Residue replacements in a nanobody designed against the bleomycin resistance protein

The target is the bleomycin resistance protein, with the sequence: MSAEEVIPILRVGDAAEAVGWYARLGFVQRWEHRFEPGLPVFTEVARGRVRLYLSEHEGDARPDTLVYLRVADIDAVAAEFGVRVEEAPWGRELELRDPDGNRIRAGEVRD

The starting nanobody has the sequence: QVQLQESGGGLVQPGGSLRLSCAASGTISSDRPMGWYRQAPGKERELVASILPLGRAYYAESVEGRFTISRDNVKNTLYLQMNSLKPEDTAMYYCRDFYSNSWGQGTQVTVSS

The two are predicted to dock like this:
């Protein structure tokens, strides 16, 4: 019996490019599927237990989707992307845009 | 490491049916993409059916409407139901787990009169 989870599906125009971008955010591609040359790719990237699907298929998702990601080391993310961590009363955060305009808002895990 | 073993191949007349099974050992998740490939003599191995997370299935045009891919997550088994078989379906059939890039050893399907 598997645990329940949520796996966001993000629309991408080029899965290989997107996989490369998410690798900078610590995601590793687990598998990809393209039925025949020229057909859309559907793929999974994962960072630890966090899983995302990236889909070239029209109708799976719209561009410009926002995902909130809790990370253990927000300073490492900020350094990789050359962005500033914003300090707020509720925590430390930053926001990134992938090549397709999807937004990754990252917040530091408290504890 | 996932190990895969196909079964259910054999000799069948045109118009007949077979059901291929691919038993998986080790830890396998129901959301792993898997597929059936075939390789006829002198030809390249081709994907004939795949099943993705959420149960989304895809088929090669040459088998659509005749073949059905499915899986039984309790038994950790992938199936290929092959109906209305044609001589052109004669091939060695292989099961693949896309996640681990594991392959079975294959099961022969021969369709002849």
């Amino acid at each position: 019996m598997s645990a329940e989870e949520v796996i966001p599906i993000l629309r991408v125009g080029d899965a290989a490019e997107a996989v490369g971008w998410y690798a900078r955010l610590g995601f590793v591609q687990r598998w990809e599927h393209r039925f025949e040359p020229g057909l859309p790719v559907f793929t999974e990237v994962a960072r630890g237990r966090v899983r995302l699907y990236l889909s070239e298929h029209e109708g799976d998702a719209r561009p410009d989707t926002l995902v909130y990601l809790r990370v253990a080391d927000i300073d490492a993310v900020a350094a990789e992307f050359g962005v500033r961590v914003e300090e707020a009363p509720w925590g430390r955060e930053l926001e990134l845009r992938d090549p397709d305009g999807n937004r990754i808002r990252a917040g530091e895990v408290r504890d | 490491q996932v190990q895969l073993q196909e079964s259910g191949g054999g000799l069948v007349q045109p118009g007949g049916s077979l059901r291929l099974s691919c038993a998986a050992s080790g830890t396998i998740s129901s959301d792993r993409p898997m597929g059936w490939y075939r390789q006829a003599p002198g030809k390249e191995r081709e994907l004939v059916a795949s099943i993705l997370p959420l149960g989304r299935a895809y088929y090669a045009e040459s088998v659509e409407g005749r073949f059905t891919i499915s899986r039984d997550n309790v038994k950790n088994t992938l199936y290929l139901q092959m109906n209305s078989l044609k001589p052109e379906d004669t091939a060695m059939y292989y099961c693949r787990d896309f996640y681990s890039n594991s392959w079975g050893q294959g099961t022969q399907v021969t369709v002849s009169s």

All structures and binding outcomes described here are computed predictions, and none comes from an assay.

The first candidate carries p.Tyr59Phe in the binder's CDR2 (each chain is numbered sequentially). There is reason to expect that this makes binding neither stronger nor weaker. Both tyrosine and phenylalanine only graze target Phe35, so the hydroxyl group that distinguishes them seems to contribute little. The starting design remains the incumbent, the best design so far and the one from which the next candidate is made.

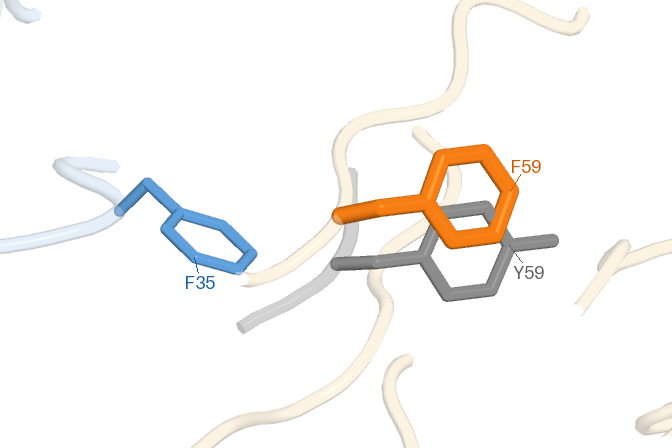
The p.Tyr59Phe replacement beside target Phe35, with the old side chain in gray, the new one in orange and the target in blue. Only one of the repeated predictions is pictured each time, with dashes for its possible hydrogen bonds; the text follows the consensus of the predictions, so the two can differ.

The next candidate combines a CDR1 and a CDR2 replacement, p.Asp31Gly/p.Ser50Pro. Its predicted affinity, set against the incumbent, comes out far behind. In the incumbent, binder Asp31 forms a salt bridge with target Arg51 while lying near the like-charged target Glu5, and binder Ser50 rests against and hydrogen-bonds to target His33. The variant cannot be placed reliably on the target. Proline cannot donate a hydrogen bond and constrains the backbone, but its effect cannot be separated from that of the glycine.

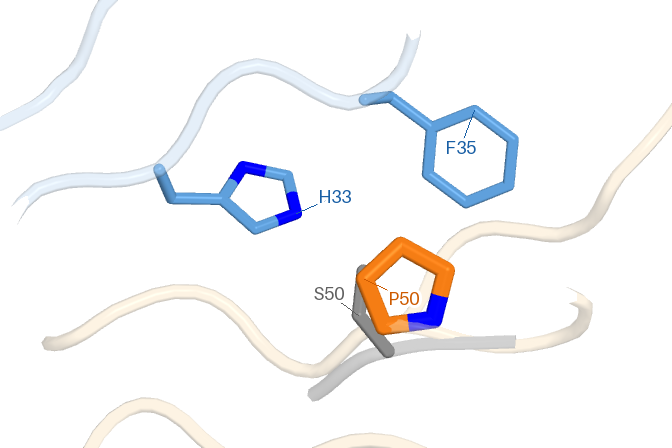
The p.Ser50Pro replacement with target His33 and Phe35, the variant superimposed on the earlier design's pose.

What is modeled next is p.Leu52Gly in CDR2, and it appears to impair binding severely. Binder Leu52 lies against target His33 and Phe42, and without it no dependable binding arrangement emerges. Glycine presumably leaves these rings uncovered and may also loosen the loop.

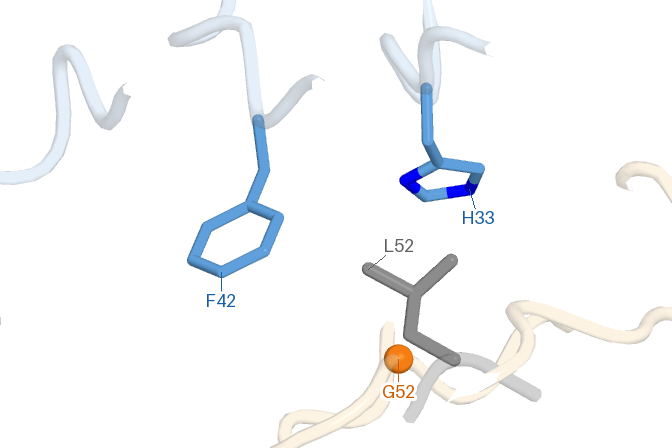
The p.Leu52Gly replacement with target His33 and Phe42.

The p.Ser50Arg variant shows greatly reduced predicted binding. The small serine that hydrogen-bonds to target His33 gives way to a long, charged side chain, and the binder's position becomes uncertain. A likely explanation is that arginine has too little room here.

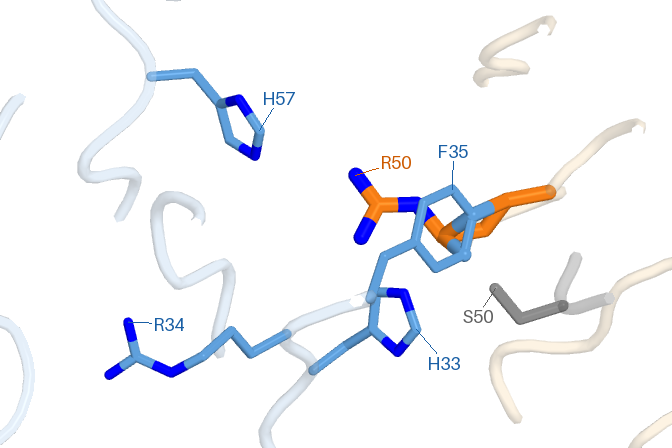
The p.Ser50Arg replacement with target His33, Arg34, Phe35 and His57.

For p.Tyr59Pro, there is reason to expect much weaker binding. No convincing complex is obtained, although binder Tyr59 has only marginal contact with target Phe35. Since phenylalanine is tolerated, the cause may lie within the nanobody, where proline could distort the backbone or remove an aromatic ring that supports CDR2.

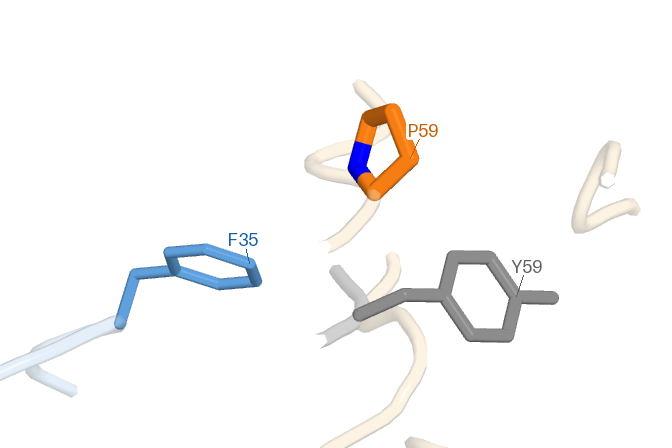
The p.Tyr59Pro replacement with target Phe35.

The computed affinity of the CDR2 variant p.Arg56His comes out behind that of the incumbent. Binder Arg56 forms a salt bridge with target Asp60, whereas histidine scarcely reaches that residue. Being shorter and mostly uncharged at neutral pH, histidine is probably a poorer partner for the carboxylate.

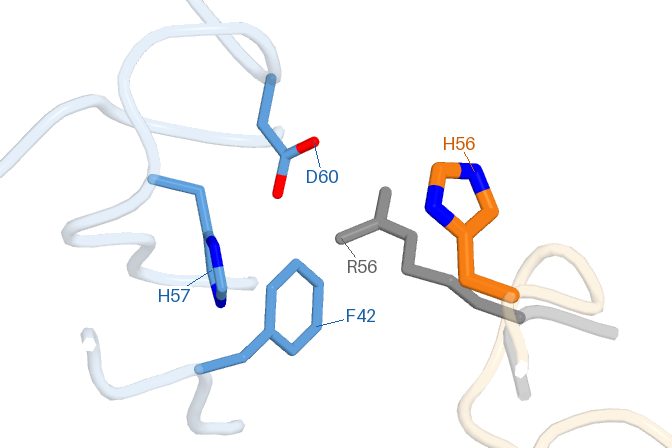
The p.Arg56His replacement with target Phe42, His57 and Asp60.

Modeled in this case is p.Asp31Thr/p.Pro53Gly, which appears to impair binding greatly. The pair removes the binder's charged partner for target Arg51 along with the CDR2 proline ring that sits against target Trp31 and Tyr53. The variant has no trustworthy placement, so its contacts are unknown. Added flexibility from glycine may contribute, but neither replacement is examined alone.

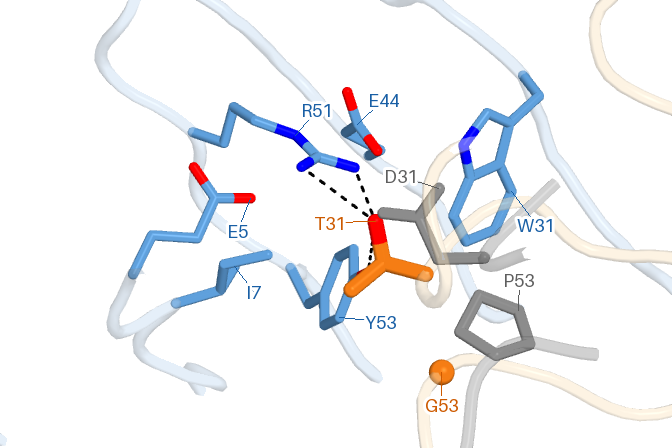
The p.Asp31Thr/p.Pro53Gly replacements with target Glu5, Ile7, Trp31, Glu44, Arg51 and Tyr53.

The p.Leu54Ile/p.Tyr58Met variant, altered twice in CDR2, shows improved predicted binding. Binder Leu54 has no consistent contact with the target, whereas Ile54 settles against target Phe42 and Tyr53. Binder Met58 keeps the tyrosine's contacts with target Phe35 and His57 but not the one with His33. Nearby, binder Ser50 gains contact with target Phe35, and binder Pro53 loses contact with target Tyr53. A closer fit of aliphatic side chains to this aromatic surface may explain the gain, though the credit belongs to the pair. This candidate becomes the incumbent.

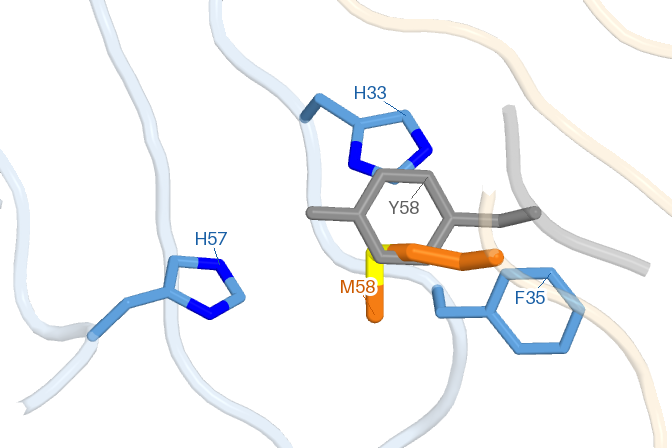
The p.Tyr58Met replacement with target His33, Phe35 and His57.

There is reason to expect that p.Pro53Arg/p.Ile54Val makes binding much weaker than in the new incumbent. Before the change, binder Pro53 rests on target Trp31, and binder Ile54 on target Phe42 and Tyr53; afterward, the complex is too uncertain to interpret. A bulky charge in place of a rigid ring, together with a shorter neighbor, plausibly spoils the loop's fit.

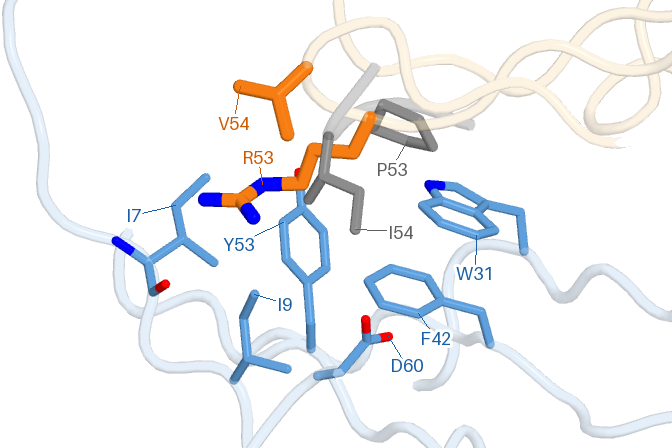
The p.Pro53Arg/p.Ile54Val replacements with target Ile7, Ile9, Trp31, Phe42, Tyr53 and Asp60, the variant superimposed on the earlier design's pose.

Set against the incumbent, the predicted affinity of p.Ser50Tyr comes out far behind. Binder Ser50 hydrogen-bonds to target His33 and is tucked against both that ring and target Phe35, while the tyrosine variant finds no reliable orientation. Tyrosine keeps a hydroxyl but carries it on a large ring. Together with the arginine result, this suggests that the position needs a small residue.

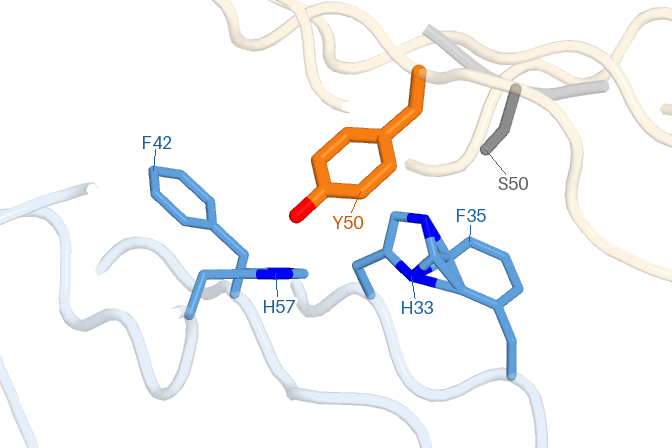
The p.Ser50Tyr replacement with target His33, Phe35, Phe42 and His57.

When p.Pro53Ala/p.Ile54Val is modeled, it appears to impair binding severely. Binder Ala53 contacts target Tyr53 instead of Trp31, while binder Val54 still meets target Phe42 and Tyr53. Binder Asp31 also comes close to the like-charged target Glu44. Lost proline rigidity, a smaller hydrophobic surface and charge repulsion could each contribute. Valine is present in both paired changes at these positions, so the proline replacement cannot be held solely responsible.

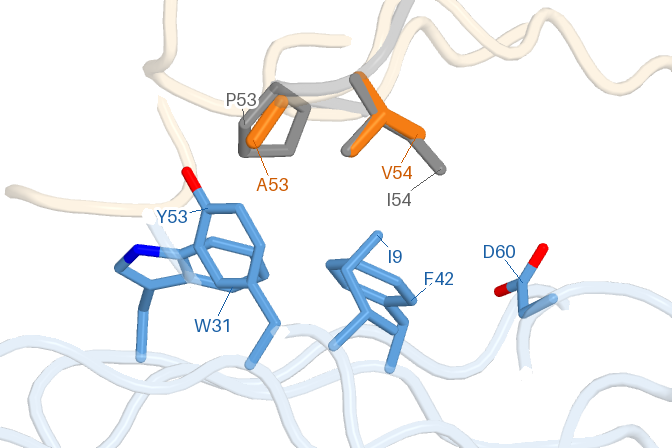
The p.Pro53Ala/p.Ile54Val replacements with target Ile9, Trp31, Phe42, Tyr53 and Asp60.

The CDR3 variant p.Tyr99Glu shows improved computed binding. Like the tyrosine, binder Glu99 lies against target Arg30 and Trp31, and it adds a salt bridge to that arginine. Elsewhere, binder Arg32 gains contact with target Trp31, and binder Met58 loses contact with target His57. The benefit plausibly comes from adding a complementary charge while preserving the packing at this position. The replacement is carried forward in the new incumbent.

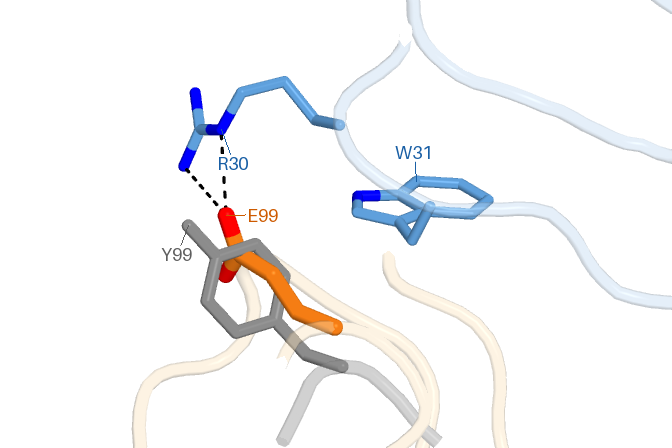
The p.Tyr99Glu replacement with target Arg30 and Trp31.

There is reason to expect that p.Asp31Leu in CDR1 makes binding stronger. In the incumbent, binder Asp31 has a salt bridge with target Arg51 and a backbone hydrogen bond with target Trp31, whereas leucine only brushes target Trp31 and Glu44. Packing is also lost between binder Arg32 and target Trp31, and between binder Glu99 and target Arg30. These contacts do not explain the gain. One possibility is relief from holding a carboxylate near target Glu5 and Glu44, as in earlier models. The glycine and threonine variants also remove this charge, but each has a second replacement that could mask a benefit. The candidate becomes the incumbent.

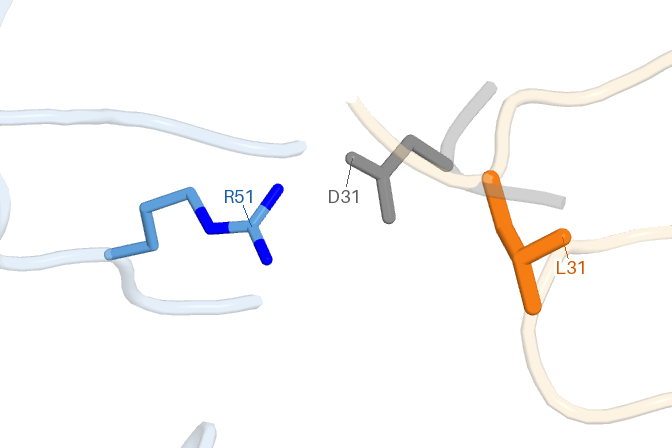
The p.Asp31Leu replacement with target Arg51.

The predicted affinity of p.Leu52Ile/p.Phe98Leu, spanning CDR2 and CDR3, comes out behind that of the incumbent. Binder Ile52 still contacts target His33 and Phe42, and binder Leu98 still contacts target His33. Binder Pro53 regains target Tyr53, while binder Pro33 loses its contact with target His33. Altered branching and the loss of an aromatic ring may loosen the fit around that histidine, although their shares are unresolved.

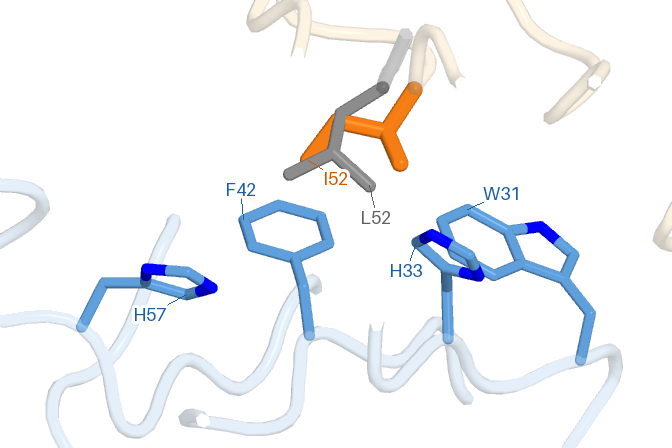
The p.Leu52Ile replacement with target Trp31, His33, Phe42 and His57.

What is modeled in this case is p.Arg32Tyr in CDR1, and it appears to impair binding. Binder Arg32 only skims target Trp31, whereas tyrosine presses against target Arg30 and Trp31 and hydrogen-bonds to the former. Binder Glu99, however, loses its contact with target Trp31. The tyrosine may be competing with the glutamate for one patch, so that its new contacts bring no net benefit.

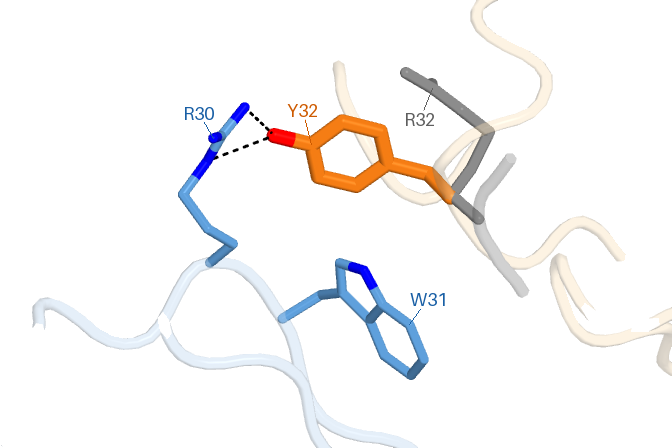
The p.Arg32Tyr replacement with target Arg30 and Trp31.

The p.Leu52Gly/p.Phe98Gly variant shows sharply reduced predicted binding. Both original binder side chains lie against target His33, and the leucine also meets target Phe42. With them removed, no credible complex is found. Because p.Leu52Gly alone is highly damaging in the starting design, this result says little about binder Phe98 itself.

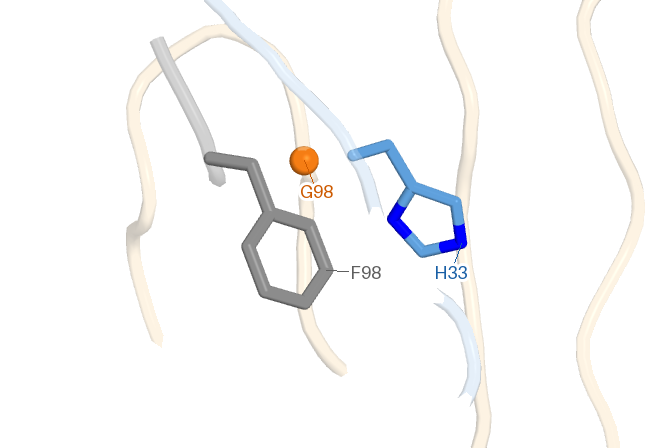
The p.Phe98Gly replacement with target His33.

For p.Arg32Trp/p.Tyr59Leu, there is reason to expect weaker binding. Before and after, binder position 32 has only glancing contact with target Trp31, as does binder position 59 with target Phe35. The contacts offer no explanation for the decline, and the incumbent is retained.

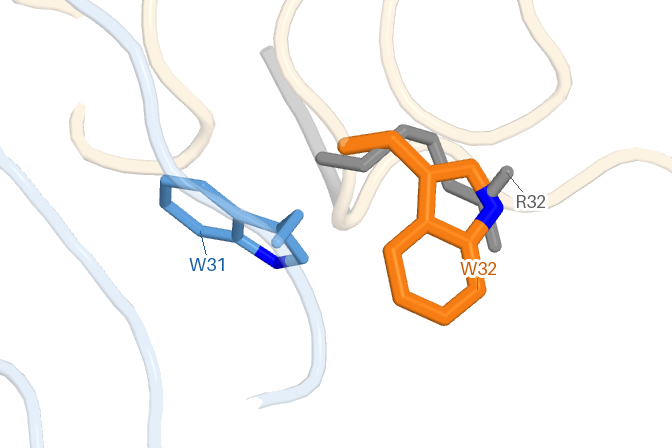
The p.Arg32Trp replacement with target Trp31.

The best design overall carries p.Asp31Leu/p.Leu54Ile/p.Tyr58Met/p.Tyr99Glu. It is predicted to bind far better than the starting nanobody, and its interface is modeled with confidence.

Its sequence is: QVQLQESGGGLVQPGGSLRLSCAASGTISSLRPMGWYRQAPGKERELVASILPIGRAMYAESVEGRFTISRDNVKNTLYLQMNSLKPEDTAMYYCRDFESNSWGQGTQVTVSS

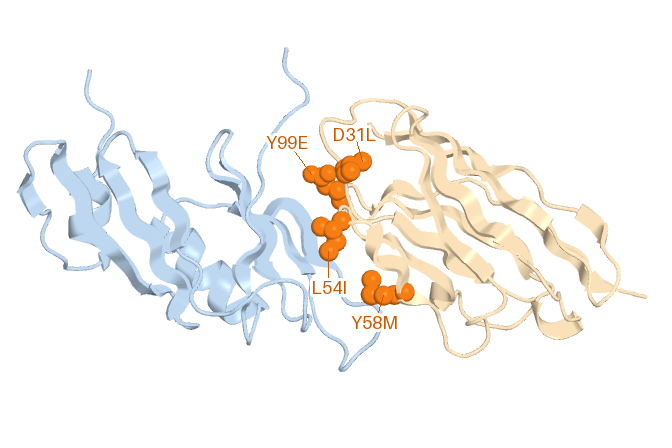
The whole final complex, with the target in pale blue, the binder in pale orange and the side chains that differ from the start as orange spheres.

The predictions favor a binder that covers the target's aromatic residues with closely fitted, mostly nonpolar side chains, chiefly from CDR2. Target His33 is central, surrounded by binder Pro33, Ser50, Leu52 and Phe98. Here the favored residues are a small hydrogen-bonding serine at binder position 50 and leucine at 52, which also reaches target Phe42. Binder Pro53 rests on target Trp31, and the aliphatic binder pair Ile54 and Met58 covers target Phe42, Tyr53 and Phe35, with the binder's framework Leu47 and Ala60 also meeting target Phe35.

Around this core, the predictions favor a long, positive side chain at binder position 56 to pair with target Asp60, leucine over aspartate at binder position 31, and glutamate over tyrosine at 99. That glutamate lies on target Trp31 in the final model, where its earlier salt bridge to target Arg30 is no longer evident. In the binder, the predictions disfavor bulk at position 50, glycine at 52, histidine at 56, proline at 59 and tyrosine at 32. They also argue for keeping binder Pro53 and Phe98, although that evidence comes only from paired replacements.